# Design review: an antibody Fv against a thiamine-binding protein domain

The target is a bacterial thiamine-binding protein domain-containing protein, and the sequence used may be one domain of it: MPIFDISVSPLGTGSTSVSRYVRAAFEVIKKSGLKYTLSPMGTCLQGDWDKIFATIKQIHDTLADMGCGRLVTSIRIDDRRDKEQPMQAKVERVLGQK

The starting binder is an antibody Fv, numbered sequentially along each chain: VH: EVQLVQSGGDLVQPGGSLRLSCAVSGFTYNSILNTWVRQAPGRGLEWVSLIYRSGLTYYADSVKGRFTISRDNSKNTLYLQMNSLRVEDTAVYYCARIEFDGESDILTVYWGQGTLVTVSS VL: DIQMTQSPSALSASVGDRVTITCQASQDIGGFLNWYQQKPGKAPKLLIYDADKLQTGVPSRFSGGGSGTDFTFTISSLQPEDIATYYCHQDYEKPETFGQGTKVELK

Backbone model:
């Protein structure tokens, strides 16, 4: 299953509105049932391709409903097909090698 | 001016069903969130449910599986379908419309007048 | 679920008194706390959102503060029209929750 590293950035908003948008995006991710890890720079998701993209779109739709007029989303995908690697194992490998 | 007019309150027996309505007027179509909040007689406020314009919904654990929030955008009306009603569901039910202005960081909440639901045998 | 505990549950005060109500969250909710006023037979009215932001049209004698788990609501000089029940409310996570309320009465 692929690992997505996503960052959703509201543009042209006040600081309090950014916090509400970030919380709403997190609630959408929680409700999706996807495996996730929050970080200061974004969120890692692992799961089905179609479900992850549908969740990203639902984040955009939800934030637009909350008055967010402009969003920029960055997506980085680790699509490993030679073996399965859970997000937790990837994080533990990096931390253990330091 | 935004106004929320509620209807559908009644006396019902335990196990019965009821649908509450909340008609919204005087707004732009930027209704972001709608919510239901209830208040049992002599008690405090209890959050019940929330719906985004996109159709994403959330429920309090006490009503999950029994209540369904919905909206009809063509009628500008919010609904709460209540099934398998219990005595503890007796309350005044308020609908609310929540608006955010992301540029100014202003949050505004508009309330309906409340409608009484009584569940007793 | 996040529990919200208000203190006191009731108080009596005279016109002109400073009134302080506290609200404690069972976990860190950042600044996602709101204060509502409710008069008998009426819907709630938002006074303060995001812990310390005064809603448009709300008199400046109302104020809020705090973050994390401990929050305060203050009426700097109580007026007769401020007699009501006050609720804190968290919208940090679903389900959203209210405090049990604080009834403010005129002495």

Structures and outcomes alike were computed, and no experiment has confirmed any of them.

## Heavy-chain Leu56Val and Asp105Gln with light-chain Asp91Asn

When introduced into the starting binder, which served as the first working design, heavy-chain Leu56Val (CDR-H2) and Asp105Gln (CDR-H3) with light-chain Asp91Asn (CDR-L3) were predicted to impair binding severely. Leu56 had packed against target Lys31 and Gln58. Asp105 had hydrogen-bonded to target Ser17 and touched Gly14, and light-chain Asp91 had formed a salt bridge with target Arg20. The variant's pose was too uncertain to show what replaced them. Neutral Asn cannot keep a salt bridge, which may be part of the cost. The working design stayed unchanged.

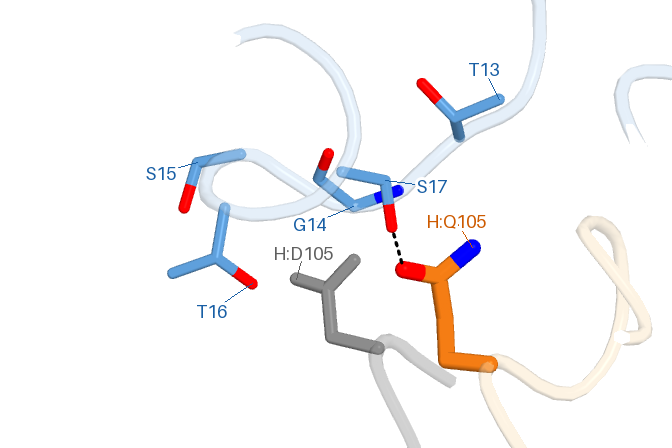
Heavy-chain Asp105Gln, with the old side chain in gray, the new one in orange and target Thr13, Gly14, Ser15, Thr16 and Ser17 in blue. Dashes in these pictures mark polar contacts in a single prediction; only those that persist from model to model count as bonds in the text.

## Heavy-chain Gly102Pro and Glu103Pro

Against the working design, heavy-chain Gly102Pro and Glu103Pro, neighbors in CDR-H3, likely lost on binding. Gly102 had shared a backbone-to-backbone hydrogen bond with target Gly14 and made another from its backbone to Ser17. Glu103 had only grazed target Gly12 and Gly14. No reliable pose came back for the variant, so the contacts do not explain the drop or say which proline mattered. Neither was kept.

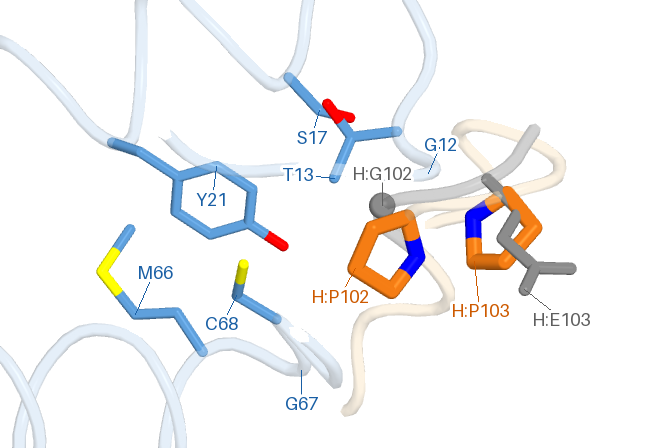
Heavy-chain Gly102Pro and Glu103Pro near target Gly12, Thr13, Ser17, Tyr21, Met66, Gly67 and Cys68.

## Heavy-chain Glu103Pro with light-chain Tyr92Phe and Lys94Phe

The binder with heavy-chain Glu103Pro (CDR-H3) and light-chain Tyr92Phe and Lys94Phe (both CDR-L3) was a far stronger predicted hit than the working design, and it became the new one. Pro103 still made only light contact, now with target Gly12, Thr13 and Gly14. Phe92 kept both the packing and the backbone hydrogen bond that Tyr92 had made to target Arg23. The clearest local change was at position 94, where Lys had skimmed target Glu27 and Phe packed against it; the larger nonpolar surface may have helped. Heavy-chain Ser54 also gained a hydrogen bond to target Gln58. The three mutations arrived together, so none can be credited alone.

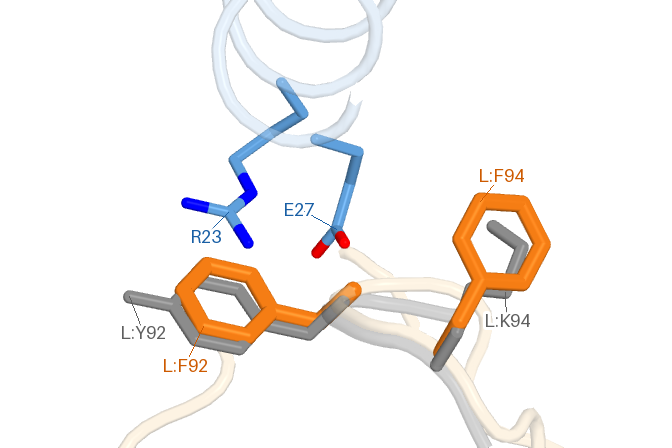
Light-chain Tyr92Phe and Lys94Phe near target Arg23 and Glu27.

## Heavy-chain Leu33His and Leu56Trp with light-chain Glu93Tyr

When introduced into this binder, heavy-chain Leu33His (CDR-H1) and Leu56Trp (CDR-H2) with light-chain Glu93Tyr (CDR-L3) were predicted to impair binding badly. Leu33 had packed on target Met66, and Leu56 on target Lys31 and Gln58. Light-chain Glu93 had sat near target Glu27, a like charge, yet its removal did not rescue the variant. The new contacts could not be read with confidence. Polar His is probably a poorer partner than Leu for nonpolar Met66. The working design carried on as before.

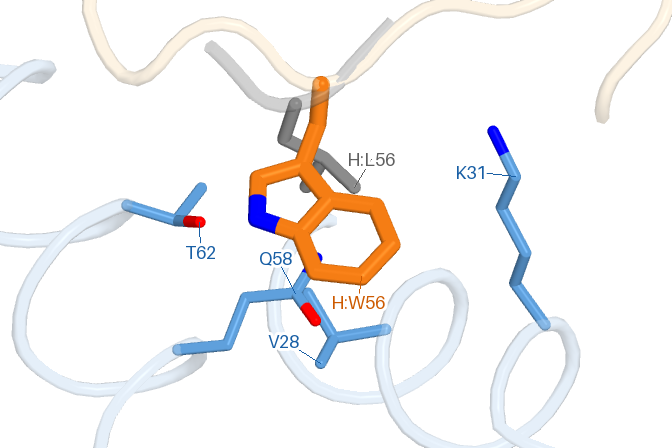
Heavy-chain Leu56Trp near target Val28, Lys31, Gln58 and Thr62.

## Heavy-chain Thr57Ser and Gly102Pro

Against the working design, heavy-chain Thr57Ser (CDR-H2) and Gly102Pro (CDR-H3) likely won on binding, and the variant took over as the working design. Ser57 kept the backbone hydrogen bond to target Lys31. Pro102 kept the backbone pairing with target Gly14, gave up the bond to Ser17, and packed against target Thr13, Tyr21, Gly67 and Cys68. Proline's nonpolar side chain, where Gly has none, plausibly supplied that surface. Some contacts were lost, including a side-chain hydrogen bond from heavy-chain Ser54 to target Asp65. The same adjacent prolines had ranked worse in the starting binder, and the contacts do not explain the reversal.

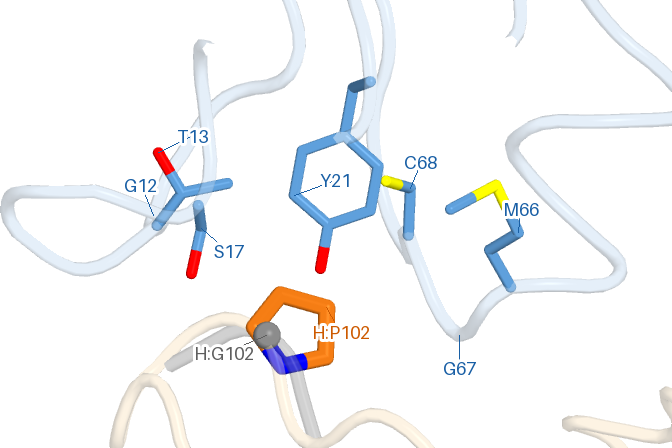
Heavy-chain Gly102Pro near target Gly12, Thr13, Ser17, Tyr21, Met66, Gly67 and Cys68.

## Heavy-chain Ile32Phe with light-chain Asp50Pro

The binder with heavy-chain Ile32Phe (CDR-H1) and light-chain Asp50Pro (CDR-L2) was a weaker predicted hit than the working design, which was retained. Position 32 kept its backbone pairing with target Asp65. Light-chain Asp50 had formed a salt bridge with target Arg20, while Pro50 only packed on Thr16. Losing that negative charge is a likely cost. Light-chain Tyr49 gained a hydrogen bond to Arg20, but heavy-chain Pro102 lost its backbone bond to target Gly14 and its packing on Tyr21.

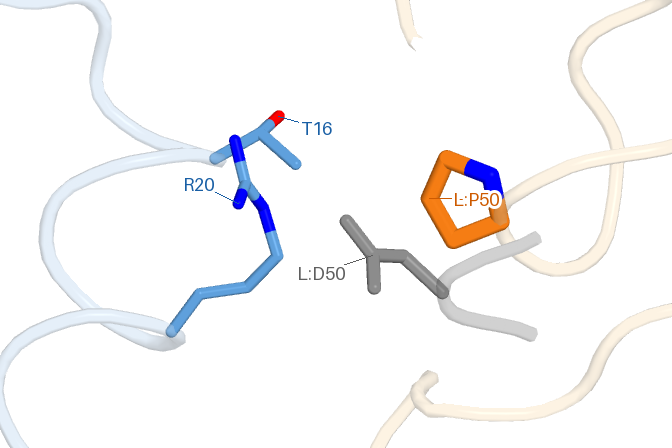
Light-chain Asp50Pro near target Thr16 and Arg20.

## Heavy-chain Tyr58Arg and Asp105His

When introduced into this binder, heavy-chain Tyr58Arg (CDR-H2) and Asp105His (CDR-H3) were predicted to impair binding by a wide margin. Tyr58 had packed on target Glu27 and Lys31, and Asp105 had hydrogen-bonded to target Thr16 and Ser17. The model gave no dependable view of the replacements. Arg may have been repelled by Lys31, though nearby Glu27 would pull the other way. Both mutations were dropped.

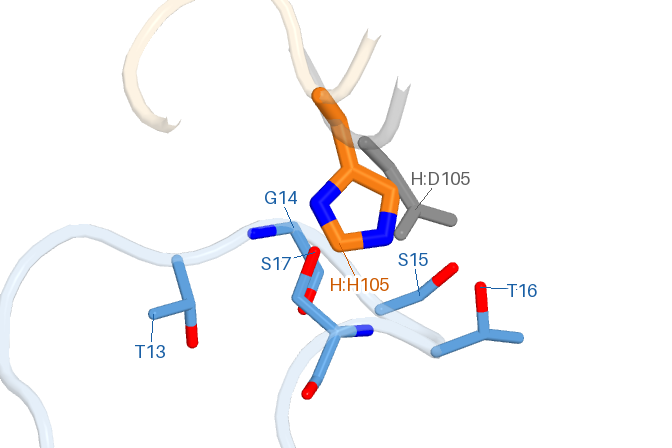
Heavy-chain Asp105His, laid onto the earlier design's pose, near target Thr13, Gly14, Ser15, Thr16 and Ser17.

## Heavy-chain Arg53Lys and Phe100Leu with light-chain Asp91Phe

Against the working design, heavy-chain Arg53Lys (CDR-H2) and Phe100Leu (CDR-H3) with light-chain Asp91Phe (CDR-L3) likely lost heavily on binding. Arg53 had held target Asp65 through a salt bridge and a backbone hydrogen bond. Phe100 had packed on target Arg20 and Met66, and light-chain Asp91 had paired with Arg20. The new pose was too unsure to interpret. Uncharged Phe91 could not replace the salt bridge to Arg20, a probable contributor. The working design did not change.

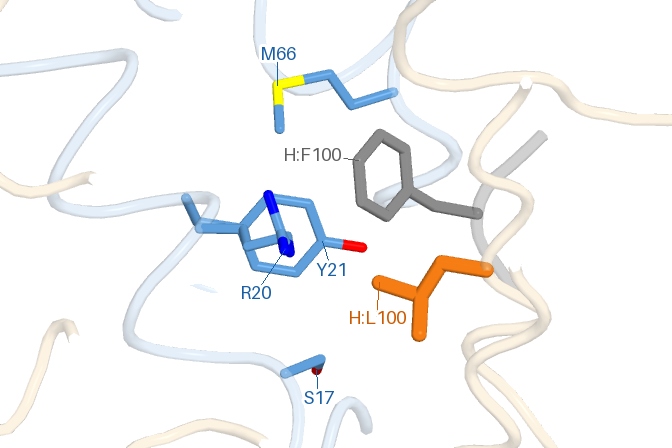
Heavy-chain Phe100Leu near target Ser17, Arg20, Tyr21 and Met66.

## Heavy-chain Arg53Tyr and Phe100Ala with light-chain Asn34Gln

The binder with heavy-chain Arg53Tyr (CDR-H2) and Phe100Ala (CDR-H3) and light-chain Asn34Gln (CDR-L1) was a far weaker predicted hit than the working design, so none of the three was adopted. Tyr53 kept the backbone hydrogen bond to target Asp65 but replaced the salt bridge with packing. Ala100 lost Arg20 and made only slight contact with target Met66; its small side chain probably left surface uncovered. Position 34 touched Arg20 lightly in either form. Light-chain Glu93 also lost a salt bridge with target Lys30.

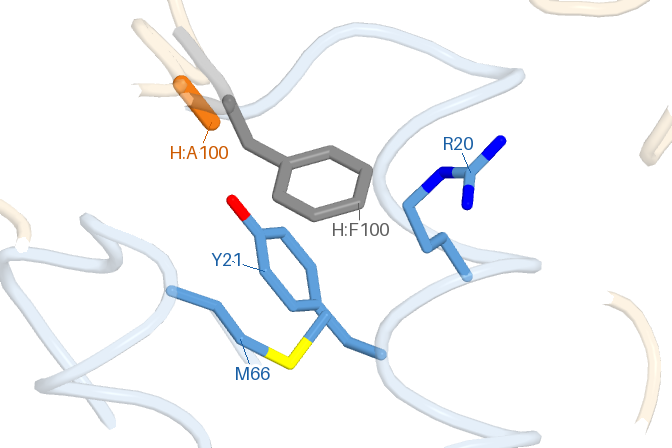
Heavy-chain Phe100Ala near target Arg20, Tyr21 and Met66.

## Heavy-chain Ser54Gly and Phe100Val

When introduced into this binder, heavy-chain Ser54Gly (CDR-H2) and Phe100Val (CDR-H3) were predicted to impair binding strongly. Gly54 kept the backbone hydrogen bond to target Asp65 but lost the one to Gln58. Val100 gave up the packing on target Arg20 and Met66 for a slight touch on Ser17, perhaps because it is smaller than Phe and lacks a ring. Heavy-chain Pro102 also came away from target Tyr21 and Cys68. The working design stood.

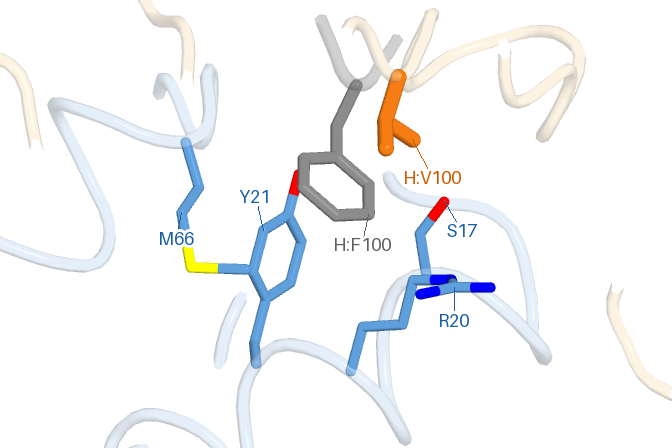
Heavy-chain Phe100Val near target Ser17, Arg20, Tyr21 and Met66.

## Heavy-chain Ile32Val and Leu107Pro with light-chain Asp91Gly

Against the working design, heavy-chain Ile32Val (CDR-H1) and Leu107Pro (CDR-H3) with light-chain Asp91Gly (CDR-L3) likely lost on binding. Val32 preserved the backbone pairing with target Asp65. Leu107 had only brushed target Arg20, and Pro107 had no lasting contact. Gly91 has no charged side chain, so the salt bridge to Arg20 disappeared, a likely part of the loss. Heavy-chain Ser54 lost its bond to target Gln58, and Pro102 lost Thr13 and its backbone bond to Gly14. The earlier residues were kept.

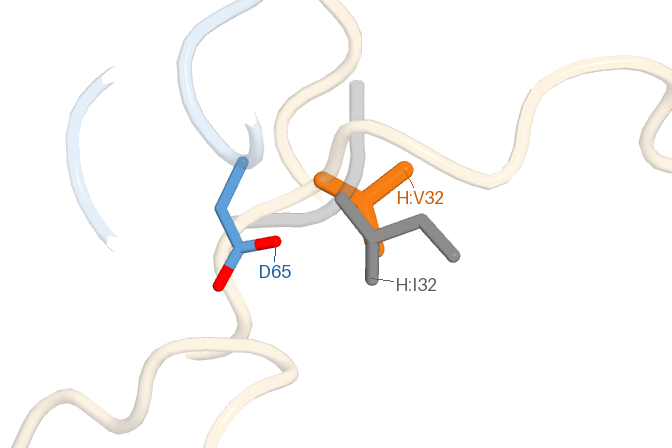
Heavy-chain Ile32Val near target Asp65.

## Heavy-chain Pro102Asp with light-chain Phe32Ile and Lys53Ile

The binder with heavy-chain Pro102Asp (CDR-H3) and light-chain Phe32Ile (CDR-L1) and Lys53Ile (CDR-L2) was a weaker predicted hit than the working design, which remained in place. Asp102 hydrogen-bonded to and packed on target Thr13 and Tyr21, but lost Gly67, Cys68 and the backbone bond to Gly14. Ile32 kept target Ser19 and lost Arg20 and Arg23. Ile53 lost the hydrogen bond Lys53 had made to target Thr16, as expected of a nonpolar side chain. Heavy-chain Phe100 also shifted from target Arg20 and Met66 to Ser17.

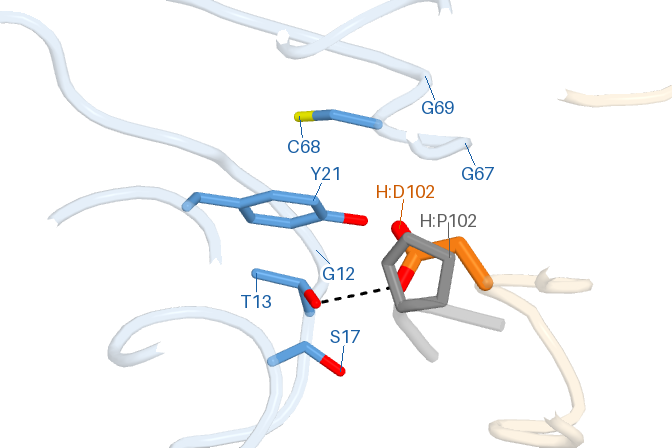
Heavy-chain Pro102Asp near target Gly12, Thr13, Ser17, Tyr21, Gly67, Cys68 and Gly69.

## Heavy-chain Asn30Asp and Leu56Lys with light-chain Asn34Pro

When introduced into this binder, heavy-chain Asn30Asp (CDR-H1) and Leu56Lys (CDR-H2) with light-chain Asn34Pro (CDR-L1) were predicted to impair binding greatly. Asn30 had lightly touched target Ala64 and Asp65, and light-chain Asn34 had done the same with Arg20. Leu56 had packed on target Lys31 and Gln58. The variant's contacts could not be trusted, but Lys56 would probably be repelled by Lys31. The mutations went no further.

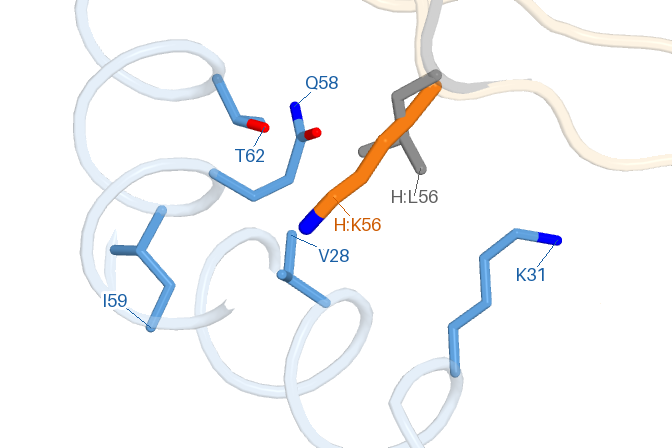
Heavy-chain Leu56Lys, laid onto the earlier design's pose, near target Val28, Lys31, Gln58, Ile59 and Thr62.

## Heavy-chain Ser54Asp and Pro102Asn

Against the working design, heavy-chain Ser54Asp (CDR-H2) and Pro102Asn (CDR-H3) likely lost by a large margin on binding. Ser54 had hydrogen-bonded to target Gln58 and, through its backbone, to Asp65. Pro102 had packed on target Thr13, Tyr21, Gly67 and Cys68 and bonded to the Gly14 backbone. The model did not settle on a clear replacement pose. A negative charge at 54 may have been repelled by target Asp65. The working design was left as it was.

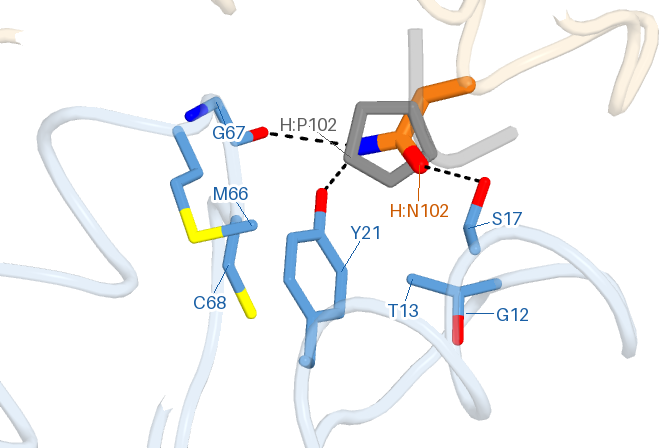
Heavy-chain Pro102Asn near target Gly12, Thr13, Ser17, Tyr21, Met66, Gly67 and Cys68.

## Heavy-chain Tyr58Ala and Pro102Gly

The binder with heavy-chain Tyr58Ala (CDR-H2) and Pro102Gly (CDR-H3) was a much weaker predicted hit than the working design and was set aside. Tyr58 had packed on target Glu27 and Lys31, and Pro102 had covered target Thr13, Tyr21, Gly67 and Cys68. How the variant sat was unclear. Both replacements are smaller, so lost surface is a reasonable suspicion, with no way to divide the blame.

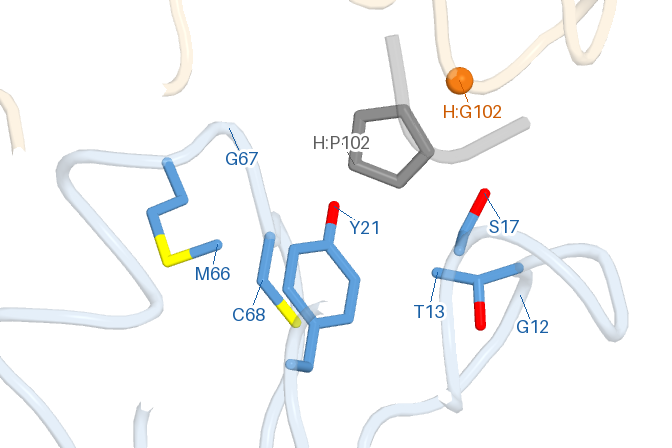
Heavy-chain Pro102Gly near target Gly12, Thr13, Ser17, Tyr21, Met66, Gly67 and Cys68.

## Heavy-chain Arg53Tyr with light-chain Phe92Tyr

When introduced into this binder, heavy-chain Arg53Tyr (CDR-H2) and light-chain Phe92Tyr (CDR-L3) were predicted to impair binding. Tyr92 made the same contacts with target Arg23 as Phe92. Tyr53 kept the backbone hydrogen bond to target Asp65 and packed there, but being uncharged it lost the salt bridge, a likely cost. Heavy-chain Ser54 gained a side-chain bond to Asp65, while Phe100 left target Met66 and Pro102 left Cys68. The working design held its place.

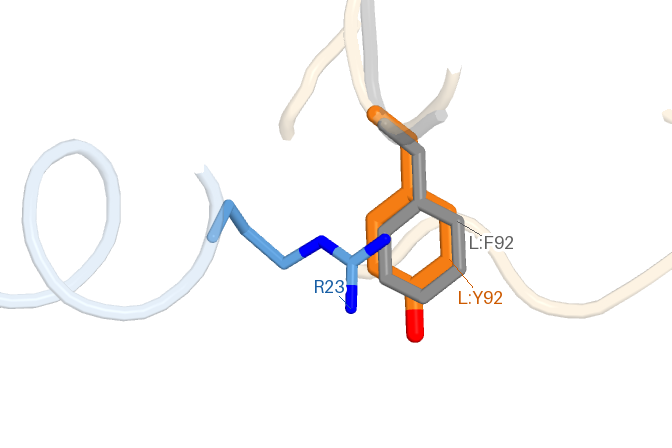
Light-chain Phe92Tyr near target Arg23.

## Heavy-chain Ser31Gly, Tyr58Trp and Pro102Gly

Against the working design, heavy-chain Ser31Gly (CDR-H1), Tyr58Trp (CDR-H2) and Pro102Gly (CDR-H3) likely lost on binding by a wide margin. Gly31 gained a backbone pairing with target Asp65, and Trp58 packed on target Glu27 and Lys31 just as Tyr58 had. Gly102 kept the backbone bond to target Gly14 and regained one to Ser17, but lost all the packing Pro102 had provided. That missing side chain may explain part of the result. The trio was not carried forward.

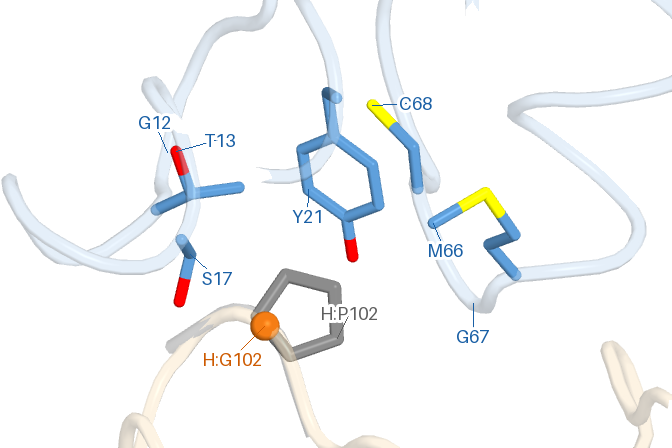
Heavy-chain Pro102Gly near target Gly12, Thr13, Ser17, Tyr21, Met66, Gly67 and Cys68.

## Heavy-chain Phe100Ile and Asp105His

The binder with heavy-chain Phe100Ile and Asp105His, both in CDR-H3, was a weaker predicted hit than the working design, which again stayed. Ile100 still packed on target Met66 but lost Arg20, perhaps for want of an aromatic ring. His105 packed on target Thr13 and Ser17 and kept a hydrogen bond to Ser17, but lost the one to Thr16. Heavy-chain Pro102 lost Thr13, Tyr21 and its backbone bond to target Gly14.

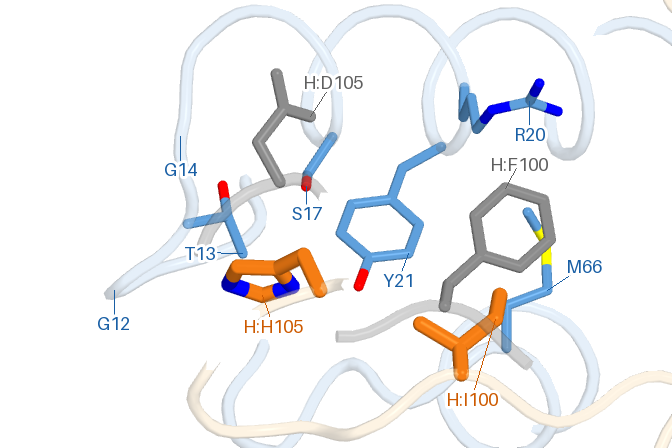
Heavy-chain Phe100Ile and Asp105His near target Gly12, Thr13, Gly14, Ser17, Arg20, Tyr21 and Met66.

## The best design

The overall best was the variant that added heavy-chain Thr57Ser and Gly102Pro to heavy-chain Glu103Pro and light-chain Tyr92Phe and Lys94Phe. It was predicted to bind far better than the starting binder, with moderate confidence in its interface: VH: EVQLVQSGGDLVQPGGSLRLSCAVSGFTYNSILNTWVRQAPGRGLEWVSLIYRSGLSYYADSVKGRFTISRDNSKNTLYLQMNSLRVEDTAVYYCARIEFDPPSDILTVYWGQGTLVTVSS VL: DIQMTQSPSALSASVGDRVTITCQASQDIGGFLNWYQQKPGKAPKLLIYDADKLQTGVPSRFSGGGSGTDFTFTISSLQPEDIATYYCHQDFEFPETFGQGTKVELK

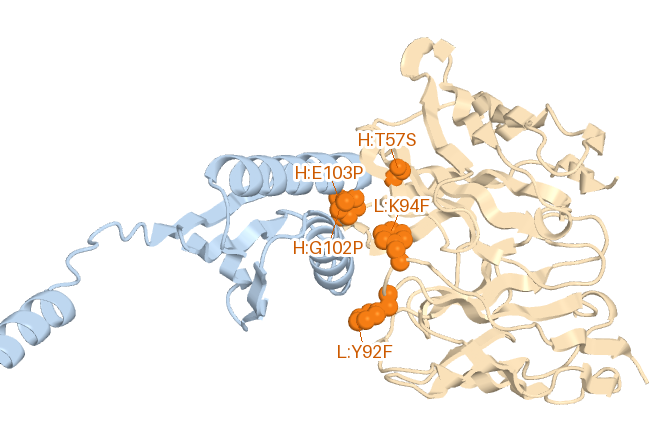
The whole final complex, with the target in pale blue, the binder in pale orange and the side chains that differ from the start as orange spheres.

## What this target wants from a binder

The predictions favor acidic side chains facing target Arg20. Light-chain Asp91 and Asp50 both bridge to it, and every variant that replaced either one ranked worse. They also favor Arg at heavy-chain 53, opposite target Asp65. Both Lys and Tyr there came with losses, so positive charge alone may not be enough.

Heavy-chain 100 appears to need Phe, which covers target Arg20 and Met66; Leu, Ala, Val and Ile all appeared in weaker variants. Heavy-chain Leu56 suits target Lys31 and Gln58 better than Val, Trp or Lys did, and Tyr58 is favored beside Glu27 and Lys31. Trp58 kept the same contacts, however, so its variant's loss may lie elsewhere.

At heavy-chain 102, Pro is favored for its packing on target Thr13, Tyr21, Gly67 and Cys68, although it ranked worse in the starting binder. Asp105 is favored for hydrogen bonds to target Thr16 and Ser17, and a small polar Ser at 54 looks safer than Gly or Asp. On the light chain, Phe94 against target Glu27 belongs to the largest predicted gain, while the contacts show no clear difference between Phe and Tyr at 92.

The changes to avoid are neutral residues in place of the acids facing Arg20, smaller side chains at heavy-chain 100, and added positive charge beside Lys31. Every variant combined mutations, so these remain leanings, and testing the changes one at a time would sharpen them.